The target was bacterial triosephosphate isomerase.

Target sequence: MSKGKKLIIGNWKMNPASLEKALRLAKEISKYSKYSRGKTEIVICPPFVFLSAISKKIKKAKLGAQDVHFETNNTAQTGEISPLMLKNLGVKYVIVGHSERRMLGETNEIVRKKIGACLKHAITPIVCVGESKRDESGNYLSFVRTQLEEIFSSIPKTALPKILIAYEPIWAIGKSAMREATPAESNEMAIFIKKVLSDLYDPKAVGSLRILYGGSVNIKNAGEFMKDGGVDGLLVGRDSLDPDNFKEIIKSVN

Starting minibinder sequence: GYKRPLTPADRRFLRALLRQAQRVLRLAQRMRRDARRRGAPDEDQRRIAFQARILQRFIAAFRAS

Co-folded model of the target and the binder:
């Protein structure tokens, strides 16, 4: 029955602007482990430039990264960060295939390679999938099915317990969003993702899969998504940078 | 379509997933009736109705497999 702890993951994106602010935020969030009461794992994903300093100060919360290069061995890749570098800093989670990376050209093939690199170094990939728009004919479902098929095409079923999937309703994220997604819309996609993977593997192998909601999450809706959204955790953007809001989100899911 | 015969554990998982889908459909249908009752904007009513239709098609395809 147990899939592991629920997950509340703060994606800091390209923030904050200074190491001093990053260290203060990490220190404050580390205090919030008491609100999990052993049921919830708290993860923060700062920019690369802050990982080393934060790794030395973080307590009880887990460290994640916002990306990784797909080469498993360190080699001549100017500007890239290897999975071994992240492992050596104690990074436990890596976001791969985030919609903002896909907007810059990241393909499903690259995401698949990054998953393999994470798994080789015992890092849990947080694999982002989701549609840019919803049409009335349901073509968005075919789009997400294709994402899953391409991303998972060479991943063995024994890896499924070591992978997290974050559902991103891209149409509901950011400044262009006309509305928030609902818990029912999240639940629909969680069911769909599990069914697609059941078709690709076998149904029992999917039973341990944990799915995160990665749309707009705030203090008003976090509890509703955890209750009715069909998910095992949240990938939180903007409100992960406000320590009071992030605290309230953590409290509302426990 | 599965690669091998389904085990009892496989069937339990699939039944739970189907029940989850049926619960979400019932929620969407209640939301649709409530939106109609309160006179929500036409685009909101269409969106809720669309979700219900997609869930109905998914459940039907699920049962046929």
């Amino acid at each position: 029955m147990s899939k592991g702890k629920k997950l509340i993951i703060g994606n800091w994106k390209m923030n904050p602007a200074s190491l001093e602010k990053a260290l203060r935020l990490a220190k404050e969030i580390s205090k919030y482990s008491k609100y999990s009461r052993g049921k919830t794992e708290i993860v923060i994903c700062p920019p690369f430039v802050f990982l080393s300093a934060i790794s030395k100060k973080i307590k009880k919360a887990k460290l994640g990264a916002q990306d990784v290069h797909f080469e498993t061995n360190n080699t001549a890749q100017t500007g890239e960060i290897s999975p071994l570098m992240l492992k050596n800093l104690g990074v436990k989670y890596v976001i791969v295939g985030h919609s903002e990376r896909r907007m810059l050209g990241e393909t499903n093939e690259i995401v698949r390679k990054k998953i393999g690199a994470c798994l080789k170094h015992a890092i849990t990939p947080i694999v982002c999938v989701g549609e840019s728009k919803r049409d009335e004919s349901g073509n968005y479902l075919s789009f997400v099915r294709t994402q899953l098929e391409e991303i998972f095409s060479s991943i063995p079923k024994t890896a499924l317990p070591k992978i997290l999937i974050a559902y991103e309703p891209i149409w509901a994220i950011g400044k262009s969003a006309m509305r928030e997604a609902t818990p029912a819309e999240s639940n629909e996609m969680a069911i769909f993702i599990k069914k697609v993977l059941s078709d690709l593997y076998d149904p029992k192998a999917v039973g341990s899969l944990r799915i995160l909601y990665g749309g707009s999450v705030n203090i008003k809706n976090a509890g509703e998504f955890m209750k009715d959204g069909g998910v095992d955790g949240l990938l939180v953007g903007r409100d992960s940078l406000d320590p009071d809001n992030f605290k309230e989100i953590i409290k509302s899911v426990n | 379509g599965y690669k091998r015969p389904l085990t009892p554990a496989d069937r339990r998982f699939l039944r739970a997933l189907l029940r989850q889908a049926q619960r979400v459909l019932r929620l969407a249908q209640r939301m649709r009736r409530d939106a109609r009752r309160r006179g929500a904007p036409d685009e909101d009513q269409r969106r809720i109705a669309f979700q219900a239709r997609i869930l109905q098609r998914f459940i039907a395809a699920f049962r046929a497999s």

All structures and effects described here were predicted by a structural model and, though plausible, have not been verified by measurement.

## Step 1: Y2L

Binder Y2, in the N-terminal loop, lay against target S198, D199 and P203. Predicted binding after Y2L remained comparable. Leucine made no persistent target contact, suggesting that the tyrosine contacts contributed little. The starting design remained the parent.

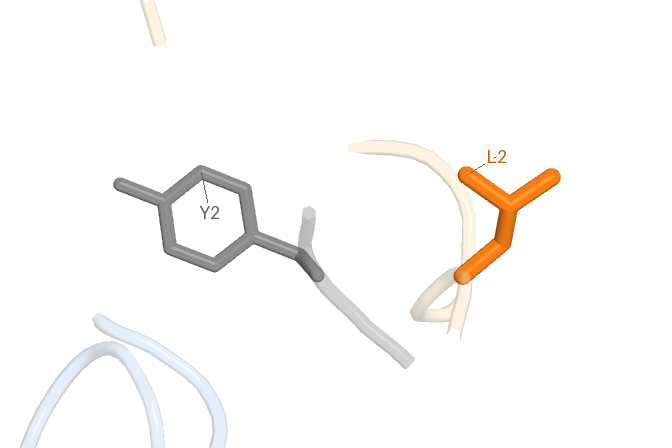
Y2L, with the old side chain (gray) overlaid on the new (orange); target residues, otherwise blue, are too distant to be drawn. Each close-up shows one of several predicted models, with close polar atoms joined by dashes; the text counts only contacts that most of the models share.

## Step 2: Y2R

Y2R replaced the same tyrosine, near target D199, with a positive side chain. Variant and parent were predicted to bind about equally, and the parent was kept. Arginine only grazed target D202, again implying that this position mattered little.

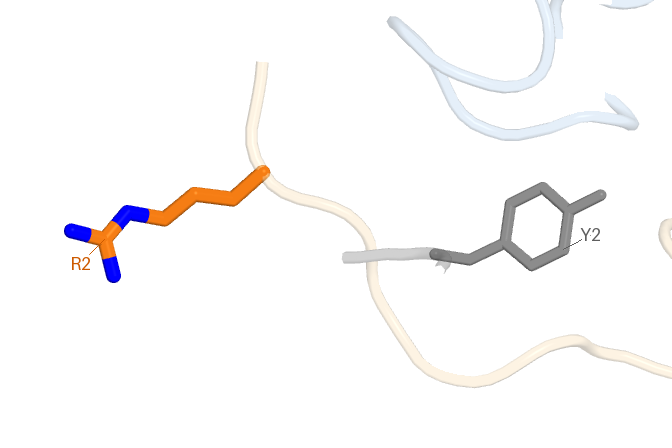
Y2R, with the old binder overlaid on the new pose and no target residue near enough to draw.

## Step 3: R47E

Binder R47, in helix 2, rested against target R179 despite their like charges. With R47E, modelled binding worsened, and the mutation was dropped. Glutamate formed a salt bridge with R179, an apparently favorable change that left the loss unexplained.

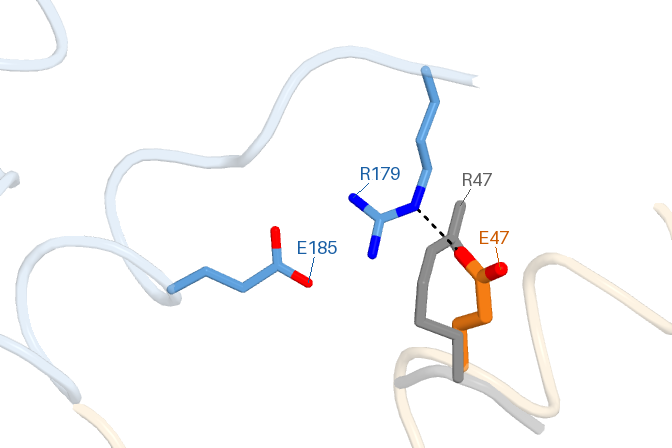
R47E with target R179 and E185.

## Step 4: L17K

Binder L17, in helix 1, nestled against target I191, K194 and K195. Introducing L17K decreased predicted affinity, so leucine was retained. Lysine lost this packing and placed its charge near K194. The site probably favored a nonpolar group against I191 and the hydrocarbon stems of the target lysines.

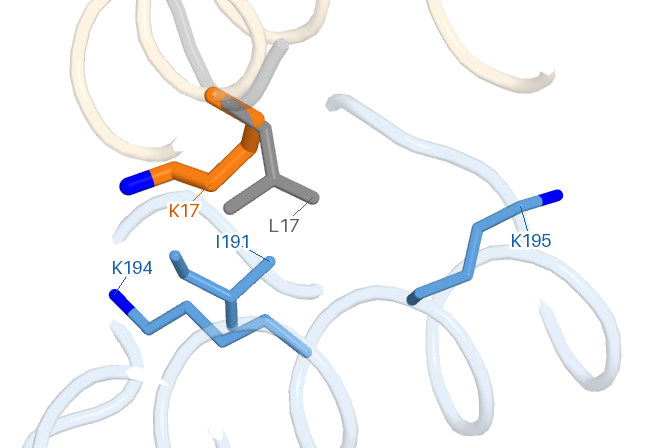
L17K with target I191, K194 and K195.

## Step 5: D10M

Binder D10, in helix 1, touched target P203, hydrogen-bonded to the K204 backbone and sat near the like-charged D202. The computed consequence of D10M was greatly weakened binding, and the parent stood. Methionine kept only the P203 contact, and contacts shifted along the binder's N-terminal loop and both helices. These changes did not clearly account for so large a loss.

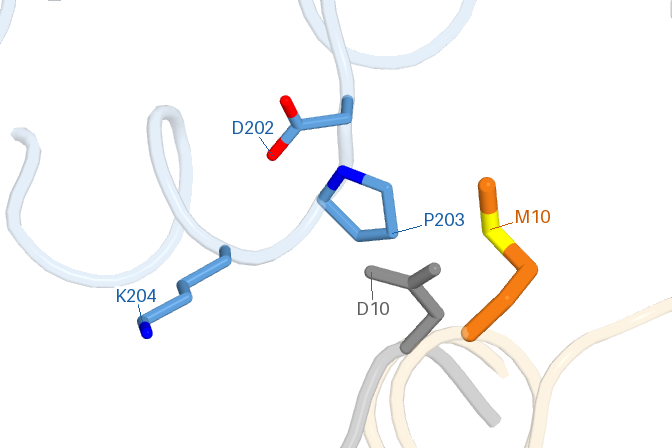
D10M with target D202, P203 and K204.

## Step 6: L17D

L17D put a short, acidic side chain where leucine had met target I191, K194 and K195. Predicted binding deteriorated sharply, and the mutation was discarded. The variant could not be placed reliably on the target. Since either charge was unfavorable here, lost hydrophobic packing was the likely common cause.

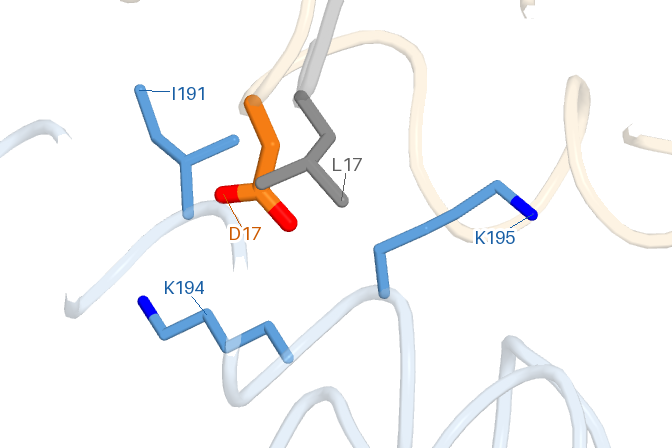
L17D overlaid on the parent's pose, with target I191, K194 and K195.

## Step 7: F50H

Binder F50, in helix 2, leaned on target loop residues D135 and E136. The F50H variant was predicted to bind more weakly than the parent and was set aside. Histidine touched E136 and hydrogen-bonded to its backbone but lost D135. The new bond may not have compensated for a smaller, more polar ring.

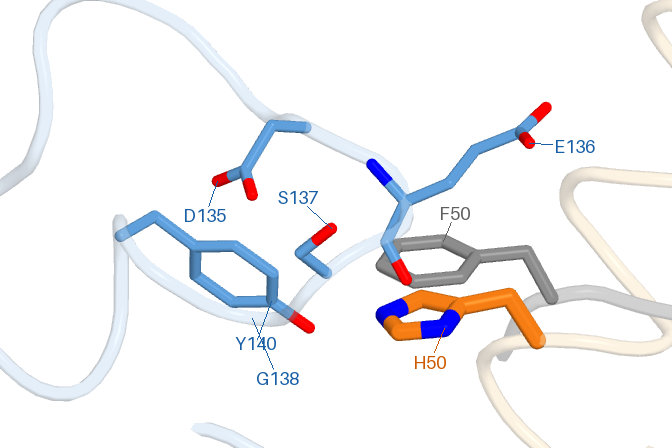
F50H with target D135, E136, S137, G138 and Y140.

## Step 8: D10Y

D10Y substituted an aromatic ring for the aspartate beside target D202, P203 and K204. Modelled binding held steady, leaving the parent in place. Like methionine, tyrosine kept only the P203 contact, so the K204 hydrogen bond appeared dispensable. A new hydrogen bond from binder R4 to the target Y201 backbone may have offset any cost of the added bulk.

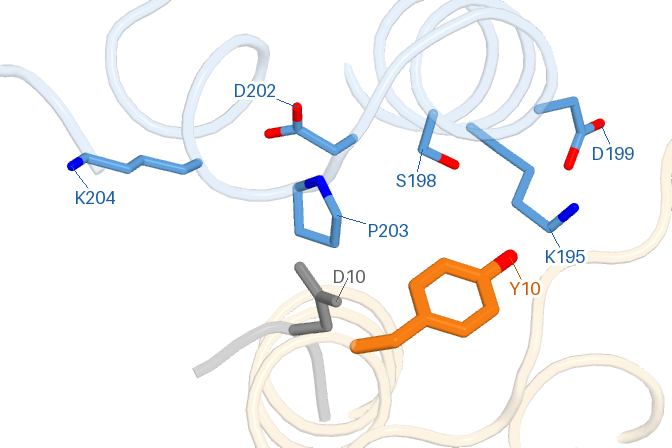
D10Y with target K195, S198, D199, D202, P203 and K204.

## Step 9: D10G

D10G removed the same aspartate side chain from beside target D202, P203 and K204. The mutation increased predicted affinity, and the variant became the parent. Glycine only brushed P203 and K204. In helix 2, binder F50 gained target S137, binder I54 gained target L141, and binder Q51 hydrogen-bonded to target E188, although other contacts were lost, including binder A21 with target I191. Relieving repulsion from D202 without adding bulk plausibly let the helices settle better.

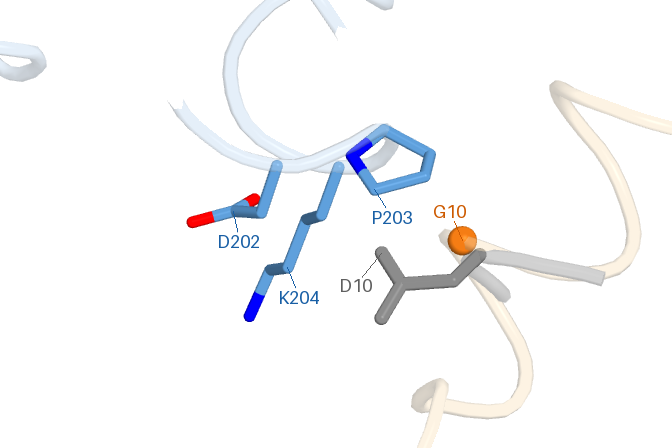
D10G with target D202, P203 and K204.

## Step 10: I54F

In the D10G parent, binder I54 in helix 2 contacted target L141 and E188. The predicted result of I54F was much weaker binding, so isoleucine stayed. Phenylalanine kept both partners and reached target F192, and new salt bridges formed nearby. However, binder Q51 lost packing against target A184 and E185, and binder F58 lost target L141. The larger ring probably displaced its neighbors.

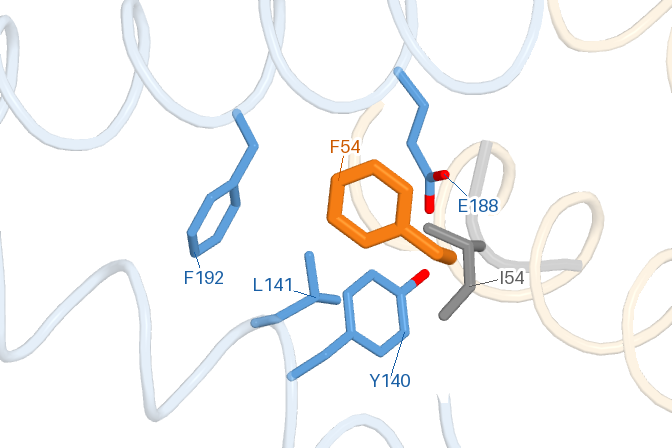
I54F with target Y140, L141, E188 and F192.

## Step 11: L17M

L17M exchanged the leucine facing target I191, K194 and K195 for a flexible, nonpolar side chain. Computed binding remained comparable, and the parent was unchanged. Methionine still met I191 and K194, apparently preserving enough hydrophobic contact without K195.

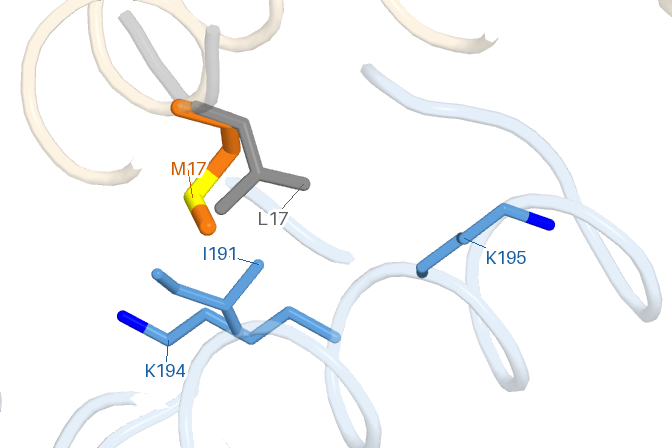
L17M with target I191, K194 and K195.

## Step 12: F62I

Binder F62, near the end of helix 2, touched target I191 and K195 in the parent. The F62I variant was predicted to bind more tightly and became the new parent, carrying D10G/F62I. Isoleucine retained only K195, but binder A21 regained target I191, and binder S65 hydrogen-bonded to K195. The smaller side chain may have allowed a closer fit around it.

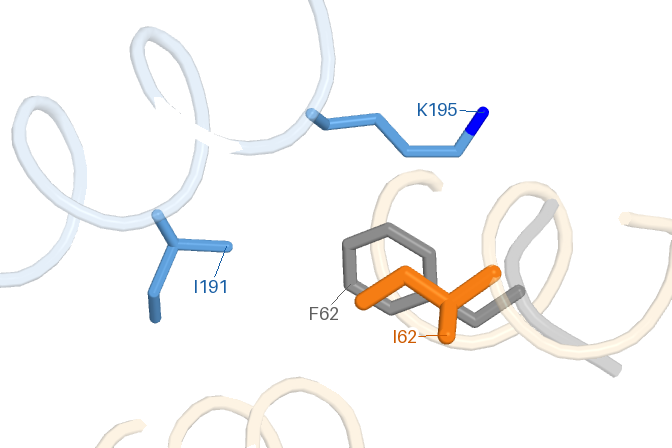
F62I with target I191 and K195.

## Step 13: L17I

L17I changed only the branching of the side chain lying against target I191, K194 and K195. Modelled binding worsened markedly, and leucine was kept. Isoleucine contacted K194 alone, and binder Q20 gained a hydrogen bond to that lysine. Branching next to the backbone probably prevented isoleucine from reaching I191, which leucine and methionine both touched.

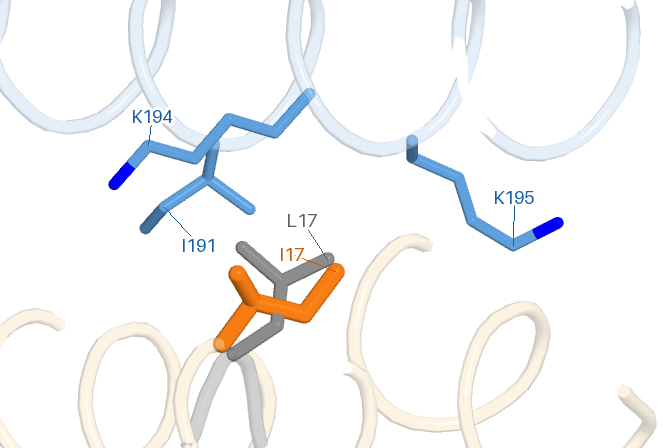
L17I with target I191, K194 and K195.

## Step 14: Q51L

Binder Q51, in helix 2, rested on target A184 and hydrogen-bonded to its backbone and to target E188. Introducing Q51L left predicted affinity essentially unchanged, and it was not carried forward. Leucine lay against A184 and E188, while binder F50 lost target S137. Nonpolar contact seemed to substitute for the hydrogen bonds.

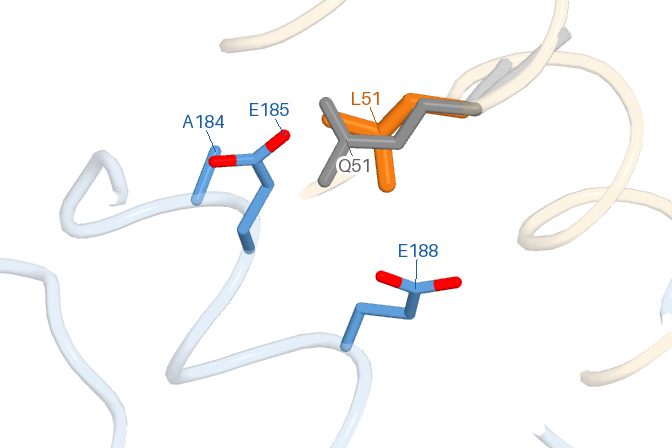
Q51L with target A184, E185 and E188.

## Step 15: R57L

Binder R57, in helix 2, had no stable contact with the target. R57L preserved predicted binding, and the parent was retained. Leucine likewise found no lasting partner, consistent with a position outside the interface.

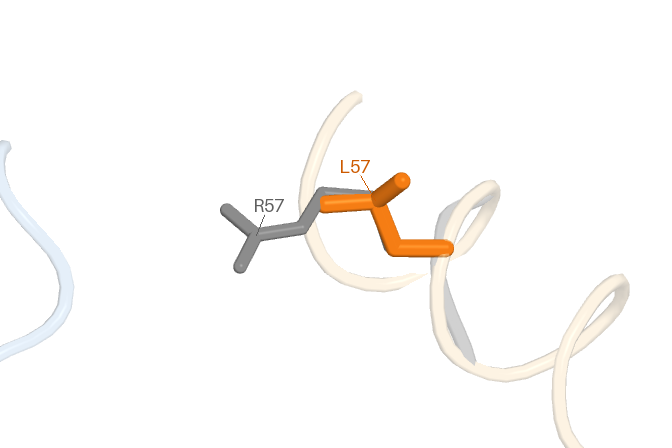
R57L, with no target residue near enough to draw.

## Final design and target preferences

The best design in the series was D10G/F62I. It was predicted to bind far better than the starting design, and its interface was modelled with confidence.

Final sequence: GYKRPLTPAGRRFLRALLRQAQRVLRLAQRMRRDARRRGAPDEDQRRIAFQARILQRFIAAIRAS

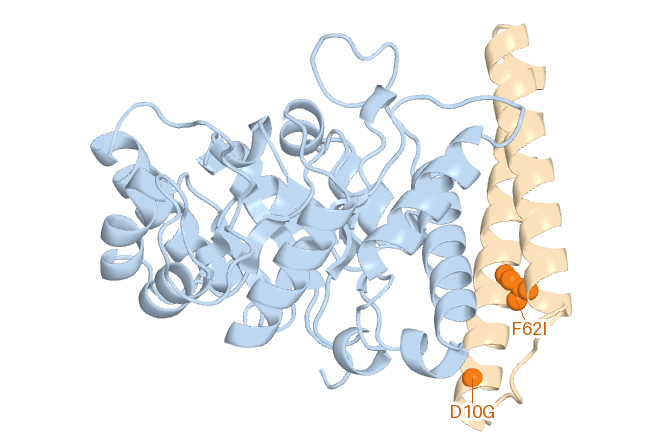
The final complex, with the target in pale blue, the binder in pale orange and the D10G/F62I positions as orange spheres.

The predictions favored a largely hydrophobic binder face along the target helix bearing A184, E188, I191, K194 and K195. Binder position 17 called for a nonpolar side chain able to reach target I191: leucine or methionine, but not isoleucine, lysine or aspartate. Isoleucine was preferred to phenylalanine at binder positions 54 and 62, whereas phenylalanine was preferred to histidine at 50, against the target's E136 loop. Beside target D202 to K204, glycine was the best residue tried at binder position 10, with tyrosine comparable to aspartate and methionine strongly disfavored.

Binder F13, V24 and F58 supplied further packing, binder R4 formed a salt bridge with target D202, and binder Q20 hydrogen-bonded to target N187, although none was tested by mutation. Binder positions 2, 51 and 57 tolerated the substitutions tried. Overall, the predictions favored side chains sized to fit and argued against choosing a mutation merely for an extra salt bridge, hydrogen bond or contact, since R47E, F50H and I54F each supplied one yet lowered expected affinity.